# Fitting a nanobody to a DUF7660 protein

A loop glutamate, ringed by four nanobody residues in the starting model, was the landmark of this site on a DUF7660 domain-containing protein from Enterobacterales. Every structure here, and every judgment about binding, was computed rather than measured.

Target sequence: MKDDFHPPIDLTKSPVRNKEDIVKLINFLANDVRESPNEWQNNDLPRYLEAMASWIEDMDGFYKNINRPEPNIDWAGLADILQAAKVYE

Starting nanobody (VHH): QVQLQESGGGLVQPGGSLRLSCAASGFIDNIISMRWYRQAPGEEREFVAFILGRIGLTNYADSVKGRFTISRDNGKNTLYLQMNSLKPEDTAVYFCVAQTLDEPASWGQGTQVTVSS

In silico complex, binder last:
């Protein structure tokens, strides 16, 4: 039973490997929250953004706890993506 | 594609425990999340538990919080559902579900859990 607790995640195994994959993930999430909102803890935009901010604050500790290196994130690029999504069509 | 095979279902008394297993095979590196659903006779399928594939974050239906635990094996392609303090209303066929990036979700065939008073 102890081996059942949140097993370590293999960093070399990610379904998201490139730009095309992240676009697919985002489109999936948009459809999933529409089709299955009750399965989401944070199923509206304000709650989703607040949870994203909270995750970003805590994530370094989480990765350390699961013995994985922190991902290398381009924060400026992420900021551009988040703000562009407010207005882009 | 991902193939899923559930096991561990059975008959148990109220207050008892069971552990369901779900073995995944095929293109498992494409899995982004996994879930357990259940379906009682004449009812629609009901969400039970969710685990995010890479980082292991979990979410549960309110009806099972504190009693059920979803987990994955270390580096293995096996999903588990530990069910404690079982109640008659937990009686259902339990389905393992894997969501991939490019494909509709993959479903197992289900395993029967019966909690008889």
């Amino acid at each position: 039973m102890k081996d059942d607790f949140h097993p370590p995640i293999d960093l070399t195994k990610s379904p998201v490997r490139n730009k095309e994959d992240i676009v697919k993930l985002i489109n999936f999430l948009a459809n999933d929250v529409r089709e299955s909102p009750n399965e989401w803890q944070n199923n509206d935009l304000p709650r989703y953004l607040e949870a994203m901010a909270s995750w970003i604050e805590d994530m370094d500790g989480f990765y350390k706890n699961i013995n994985r290196p922190e991902p290398n994130i381009d924060w400026a690029g992420l900021a551009d993506i988040l703000q562009a999504a407010k207005v882009y069509e | 594609q991902v193939q899923l095979q559930e096991s561990g279902g059975g008959l148990v008394q109220p207050g008892g425990s069971l552990r369901l297993s779900c073995a995944a095979s095929g293109f498992i590196d494409n899995i982004i999340s996994m879930r357990w659903y259940r379906q009682a006779p004449g009812e629609e399928r009901e969400f039970v538990a969710f685990i995010l594939g890479r980082i292991g974050l979990t979410n549960y239906a309110d009806s099972v919080k504190g009693r059920f635990t979803i987990s994955r094996d270390n580096g293995k392609n096996t999903l588990y559902l530990q069910m404690n303090s079982l109640k008659p209303e937990d009686t259902a066929v339990y389905f393992c579900v894997a969501q991939t990036l490019d494909e509709p979700a993959s479903w197992g065939q289900g395993t029967q859990v019966t909690v008889s008073s």

Numbering runs sequentially along each chain, not by an antibody scheme. All edits were to the binder, each mutant being made from the best version so far, the working design.

## 1. Q99E

Gln99 in CDR3 rested against target Phe28. Predicted affinity stayed about the same, and the edit was dropped. Glutamate kept that contact, perhaps because its shape is so similar.

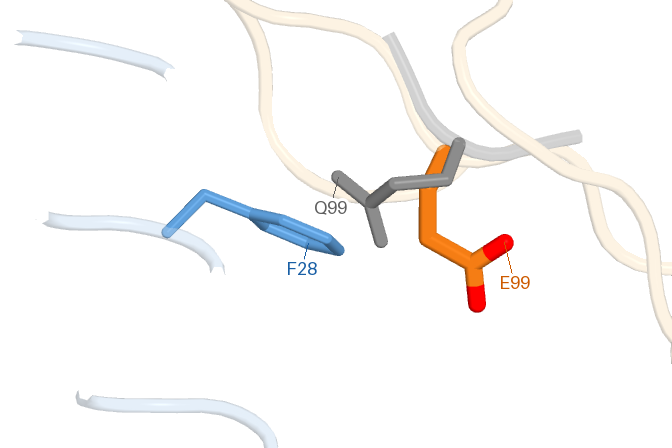
Q99E beside target Phe28, with the old side chain gray, the new one orange and the target blue. Each close-up shows one of several predicted models, with close polar atoms joined by dashes; the description keeps to bonds found in a majority of the models.

## 2. R54Y

Arg54 in CDR2 lay against target Ser14 and Pro15 and made a backbone hydrogen bond with target Arg68, bringing two positive charges together. The mutant was predicted to bind better and became the working design.

In a shifted pose, Tyr54 kept the hydrogen bond and covered target Leu11 through Ser14, plus Arg68. Both the broader packing and relief from repulsion may have helped.

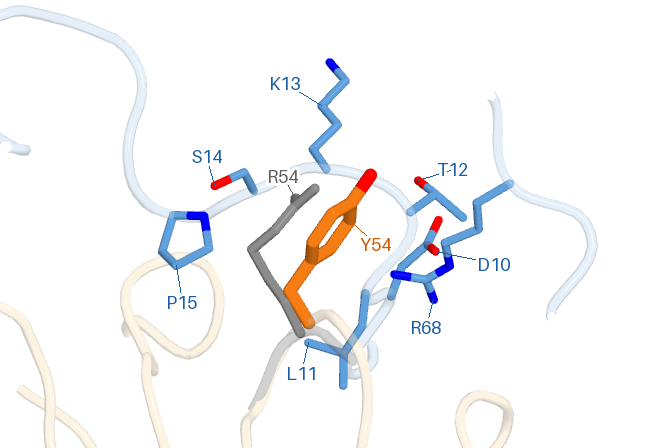
R54Y with target Asp10 through Pro15 and Arg68.

## 3. I32L

Ile32 in CDR1 touched target Pro15 and Phe28. Predicted binding was essentially unchanged, so isoleucine stayed. Leucine traded target Phe28 for Leu25, apparently an even exchange of hydrophobic contacts.

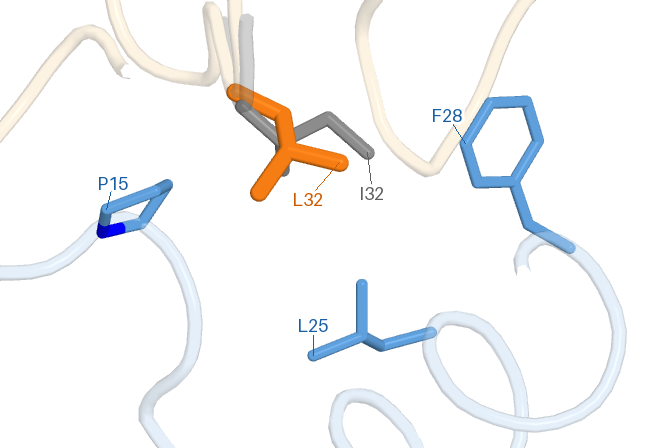
I32L among target Pro15, Leu25 and Phe28.

## 4. N30D

Asn30 in CDR1 only grazed target Pro15. Predicted affinity held level, and the edit was set aside. Aspartate formed a salt bridge with target Arg17, but such pairs often do little more than repay the cost of shedding water.

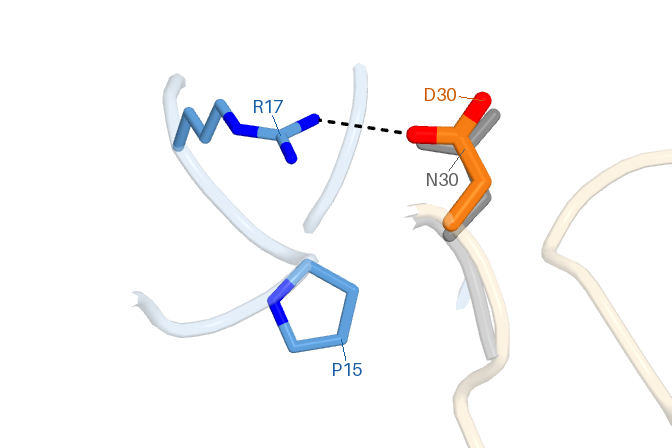
N30D near target Pro15 and Arg17.

## 5. I32L, S33E, I55L and Q99E

Ile32 touched target Pro15 and Phe28, while its neighbor Ser33 had no consistent partner. Ile55 in CDR2 met target Trp55 and Tyr63, and binder Gln99 met target Phe28. Predicted affinity increased, and all four edits were carried forward.

The pose moved, placing binder Leu32 against target Leu25 and Phe28, and binder Leu55 against target Trp55 and Phe62. Binder Glu99 stayed on Phe28. A better hydrophobic fit may have outweighed putting Glu33 near the target's like-charged Asp32. I32L and Q99E had each been neutral alone, but no single edit could be credited.

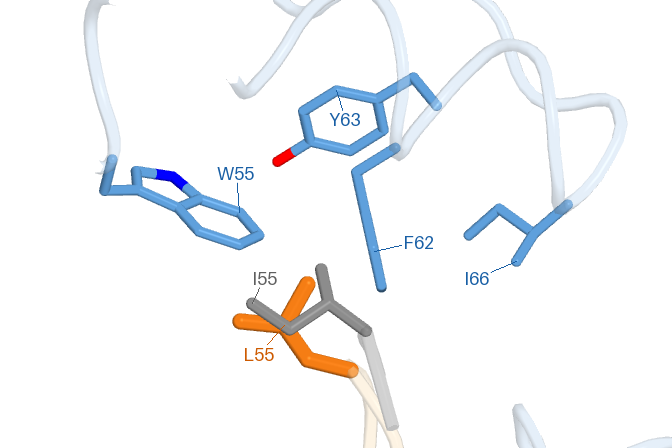
I55L with target Trp55, Phe62, Tyr63 and Ile66.

## 6. L52I and G53L

Neither Leu52 nor Gly53 in CDR2 made lasting contact with the target. The mutant was predicted to bind more tightly, and both edits entered the working design.

Ile52 still had no partner, and Leu53 merely brushed target Ile9 and Leu11. With some packing lost elsewhere, the contacts did not readily explain the gain. Replacing a flexible glycine may have steadied the loop.

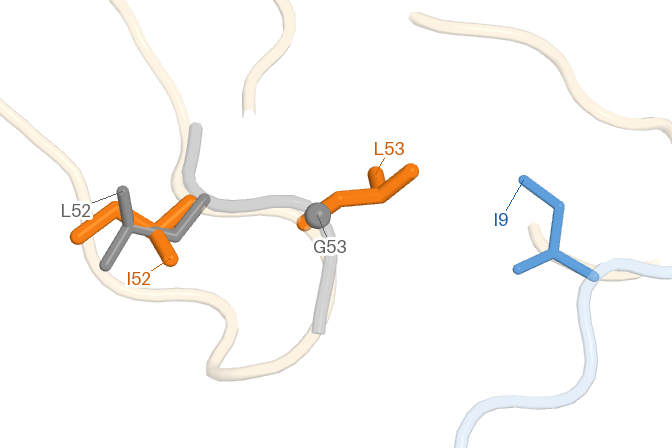
G53L and L52I with target Ile9.

## 7. L32I, L53G, Y54S and E99Q

Leu32 sat among target Pro15, Leu25 and Phe28, Leu53 grazed target Ile9 and Leu11, and Glu99 touched target Phe28. Tyr54 spanned target Leu11, Lys13, Ser14, Pro15 and Arg68. Predicted binding was weaker, and the working design stood.

Ser54 preserved the backbone hydrogen bond but none of the ring's packing. Gly53 lost contact, and Ile32 missed target Leu25. The smaller contact surface was a likely cause.

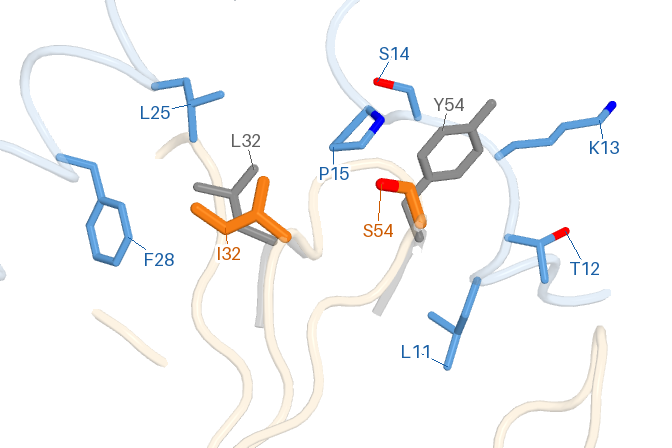
Y54S and L32I with target Leu11 through Pro15, Leu25 and Phe28.

## 8. D29N, L32N, R35N and L53F

In CDR1, Asp29 skimmed target Pro15, Leu32 occupied its hydrophobic patch, and Arg35 formed salt bridges with target Asp32 and Glu39, the landmark glutamate. Leu53 lightly touched target Ile9 and Leu11. Predicted affinity decreased sharply, and nothing was kept.

Asn35 lost both bridges and Asn32 hardly reached the patch. Those losses probably outweighed Phe53 settling against target Leu11, while Asn29 remained peripheral.

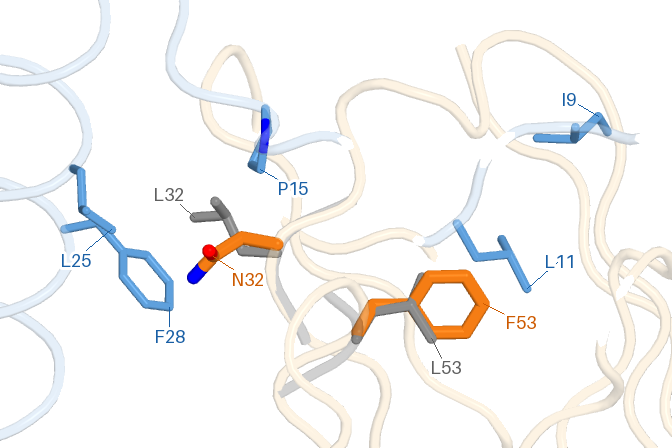
L32N and L53F with target Ile9, Leu11, Pro15, Leu25 and Phe28.

## 9. L32P, R35K, F50Y and L101I

Leu32 and Arg35 held the hydrophobic patch and acidic pair, respectively. Phe50 in CDR2 leaned on target Glu39, and Leu101 in CDR3 on target Asp21, Lys24 and Leu25. This combination was predicted to bind worse and was discarded.

All four positions kept their partners, and Tyr50 added a hydrogen bond to the Glu39 backbone. However, the pose shifted, and binder Tyr54 lost its packing against target Leu11 and Pro15. The cost may have been indirect, perhaps from proline reshaping CDR1.

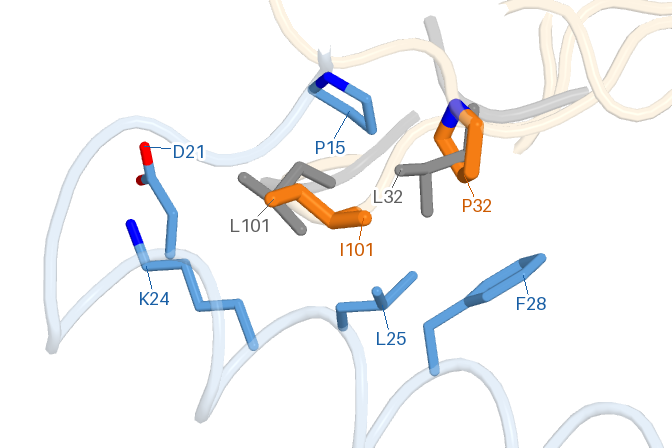
L101I and L32P with target Pro15, Asp21, Lys24, Leu25 and Phe28.

## 10. L53R and Y54D

Leu53 bordered the target's N-terminal loop, and Tyr54 lay across it. Predicted affinity was lower, so neither edit survived.

Arg53 hydrogen-bonded to the backbone of target Lys13, but Asp54 made only glancing contacts, even with target Arg68. The pose moved, and binder Ile28, Arg72 and Asn77 lost interactions with the loop. This surface seemed to favor packing over added charges.

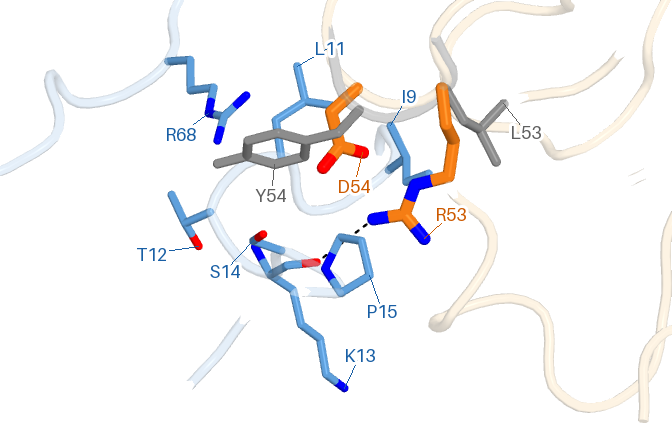
Y54D and L53R with target Ile9, Leu11 through Pro15 and Arg68.

## 11. D29Y and L57I

Asp29 just reached target Pro15, and Leu57 in CDR2 rested on target Trp55. The mutant was predicted to bind about equally well and was not adopted. Tyr29 stayed at the margin, while Ile57 kept Trp55 and added target Phe62, suggesting that either aliphatic shape fitted.

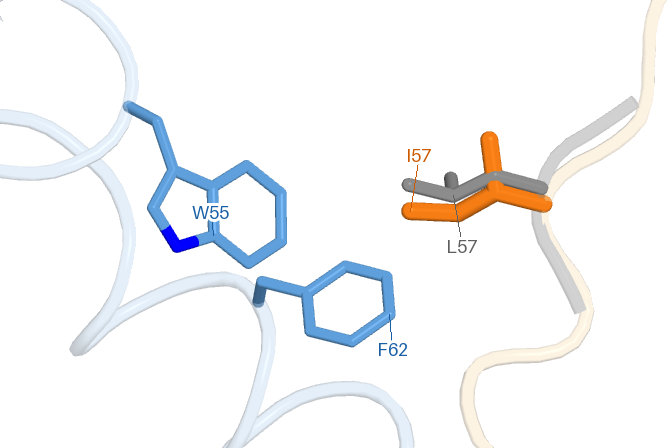
L57I beside target Trp55 and Phe62.

## 12. F50L and D102Y

Phe50 contacted target Glu39, and Asp102 in CDR3 formed a salt bridge with target Lys24. With no clear change in predicted affinity, the working design remained.

Leu50 still touched Glu39. Tyr102 lay against target Glu20, Asp21 and Lys24 and hydrogen-bonded to Asp21, plausibly compensating for the lost bridge.

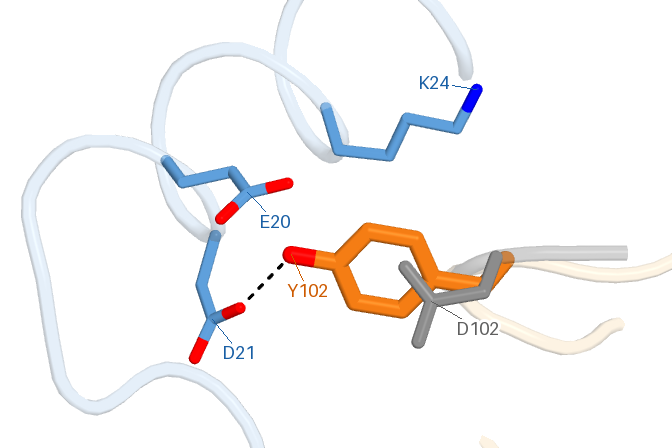
D102Y with target Glu20, Asp21 and Lys24.

## 13. L53G

Leu53 had only a light touch on target Ile9 and Leu11. With glycine restored, the nanobody was predicted to bind more weakly, so leucine stayed.

Gly53 still grazed Leu11, but binder Tyr54 lost packing against target Leu11 and Pro15, and binder Arg72 against Leu11. This isolated a contribution from Leu53, which probably helped position its neighbors.

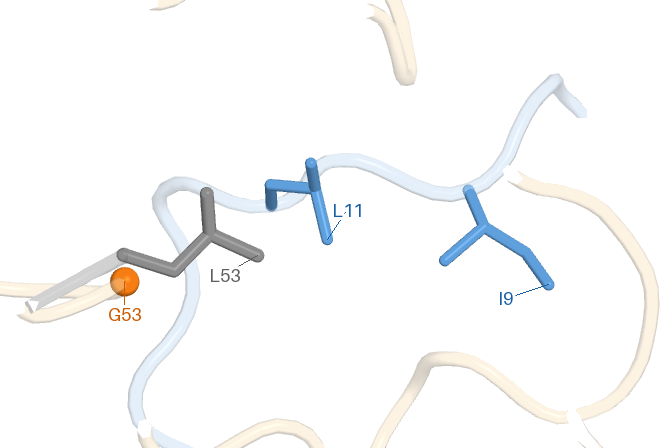
L53G near target Ile9 and Leu11.

## 14. R35E, F50N, L53V and L57G

Arg35 paired with target Asp32 and Glu39, and Phe50 flanked the latter. Leu53 skimmed the target's N-terminal loop, and Leu57 met target Trp55. Predicted binding was far weaker, and the mutant was rejected.

Glu35 faced two acids, likely turning attraction into repulsion. Asn50 and Gly57 also lost contact, although Val53 nestled against target Ile9, so the charge reversal could not take all the blame.

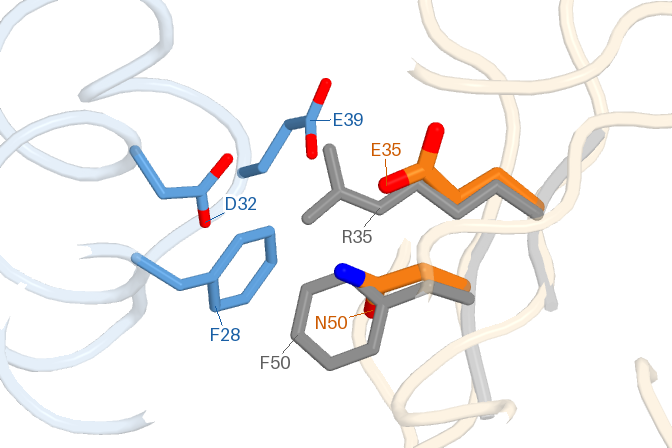
R35E and F50N with target Phe28, Asp32 and Glu39.

## 15. I31Y, R35K, N59Y and L101H

Ile31 in CDR1 brushed target Pro15, Arg35 bridged the acidic pair, and Asn59 in CDR2 hydrogen-bonded to the target Glu39 backbone. Leu101 lay along target Asp21, Lys24 and Leu25. Predicted affinity was much lower, and the edits were abandoned.

The mutant could not be placed reliably on the target, leaving no contacts to interpret. Crowding by the new rings was only one possibility.

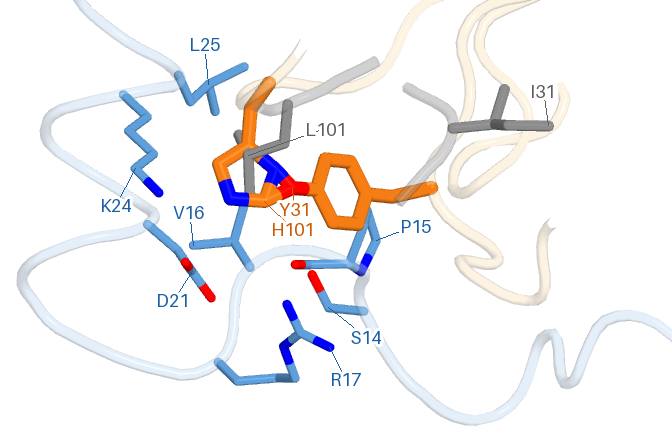
L101H and I31Y overlaid on the working design's pose, with target Ser14 through Arg17, Asp21, Lys24 and Leu25.

## 16. N30D

In this background, Asn30 had no regular target partner. Predicted binding again stayed much the same, and asparagine was retained. The salt bridge to target Arg17 reappeared, suggesting once more that this pairing offered little.

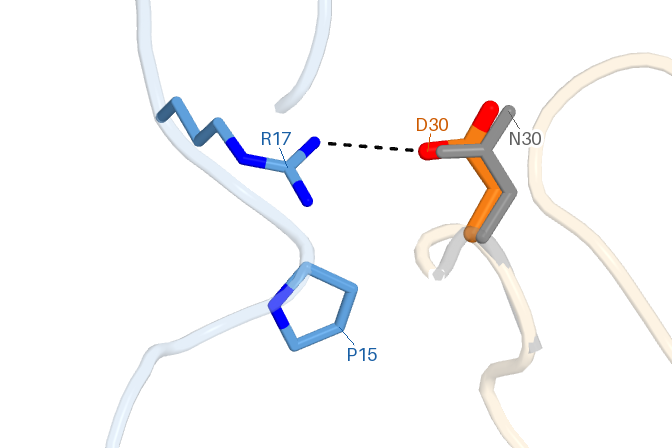
N30D alongside target Pro15 and Arg17.

## What this target wants from a binder

The best design was mutant 6, carrying I32L, S33E, L52I, G53L, R54Y, I55L and Q99E. It was predicted to bind far better than the start, with a confidently modelled interface.

Final sequence: QVQLQESGGGLVQPGGSLRLSCAASGFIDNILEMRWYRQAPGEEREFVAFIILYLGLTNYADSVKGRFTISRDNGKNTLYLQMNSLKPEDTAVYFCVAETLDEPASWGQGTQVTVSS

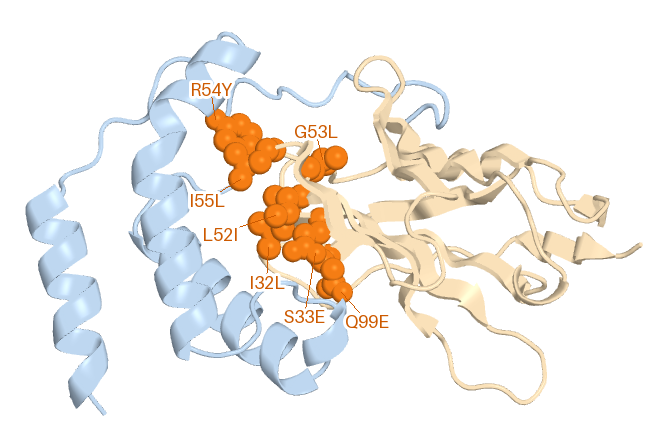
The final complex, with the target pale blue, the binder pale orange and side chains changed from the start as orange spheres.

The predictions favored Arg35 facing target Asp32 and Glu39, with binder Tyr37, Phe47, Phe50 and Asn59 surrounding that glutamate. Every mutant replacing Arg35 had lower predicted affinity, though all carried other edits.

At the target's N-terminal loop, they favored aromatic Tyr54 supported by Leu53. Aliphatic side chains at binder positions 32 and 101 suited the helix bearing target Leu25 and Phe28, while those at 55 and 57 suited target Phe62 and Trp55. Binder positions 29, 30, 50 and 102 tolerated some variation.

The predictions argued against glycine at binder position 53 and, from combined edits, against small polar residues at 32 or 54 and a neutral or acidic residue at 35. They favored preserving the central charge pairing and close packing over adding peripheral contacts.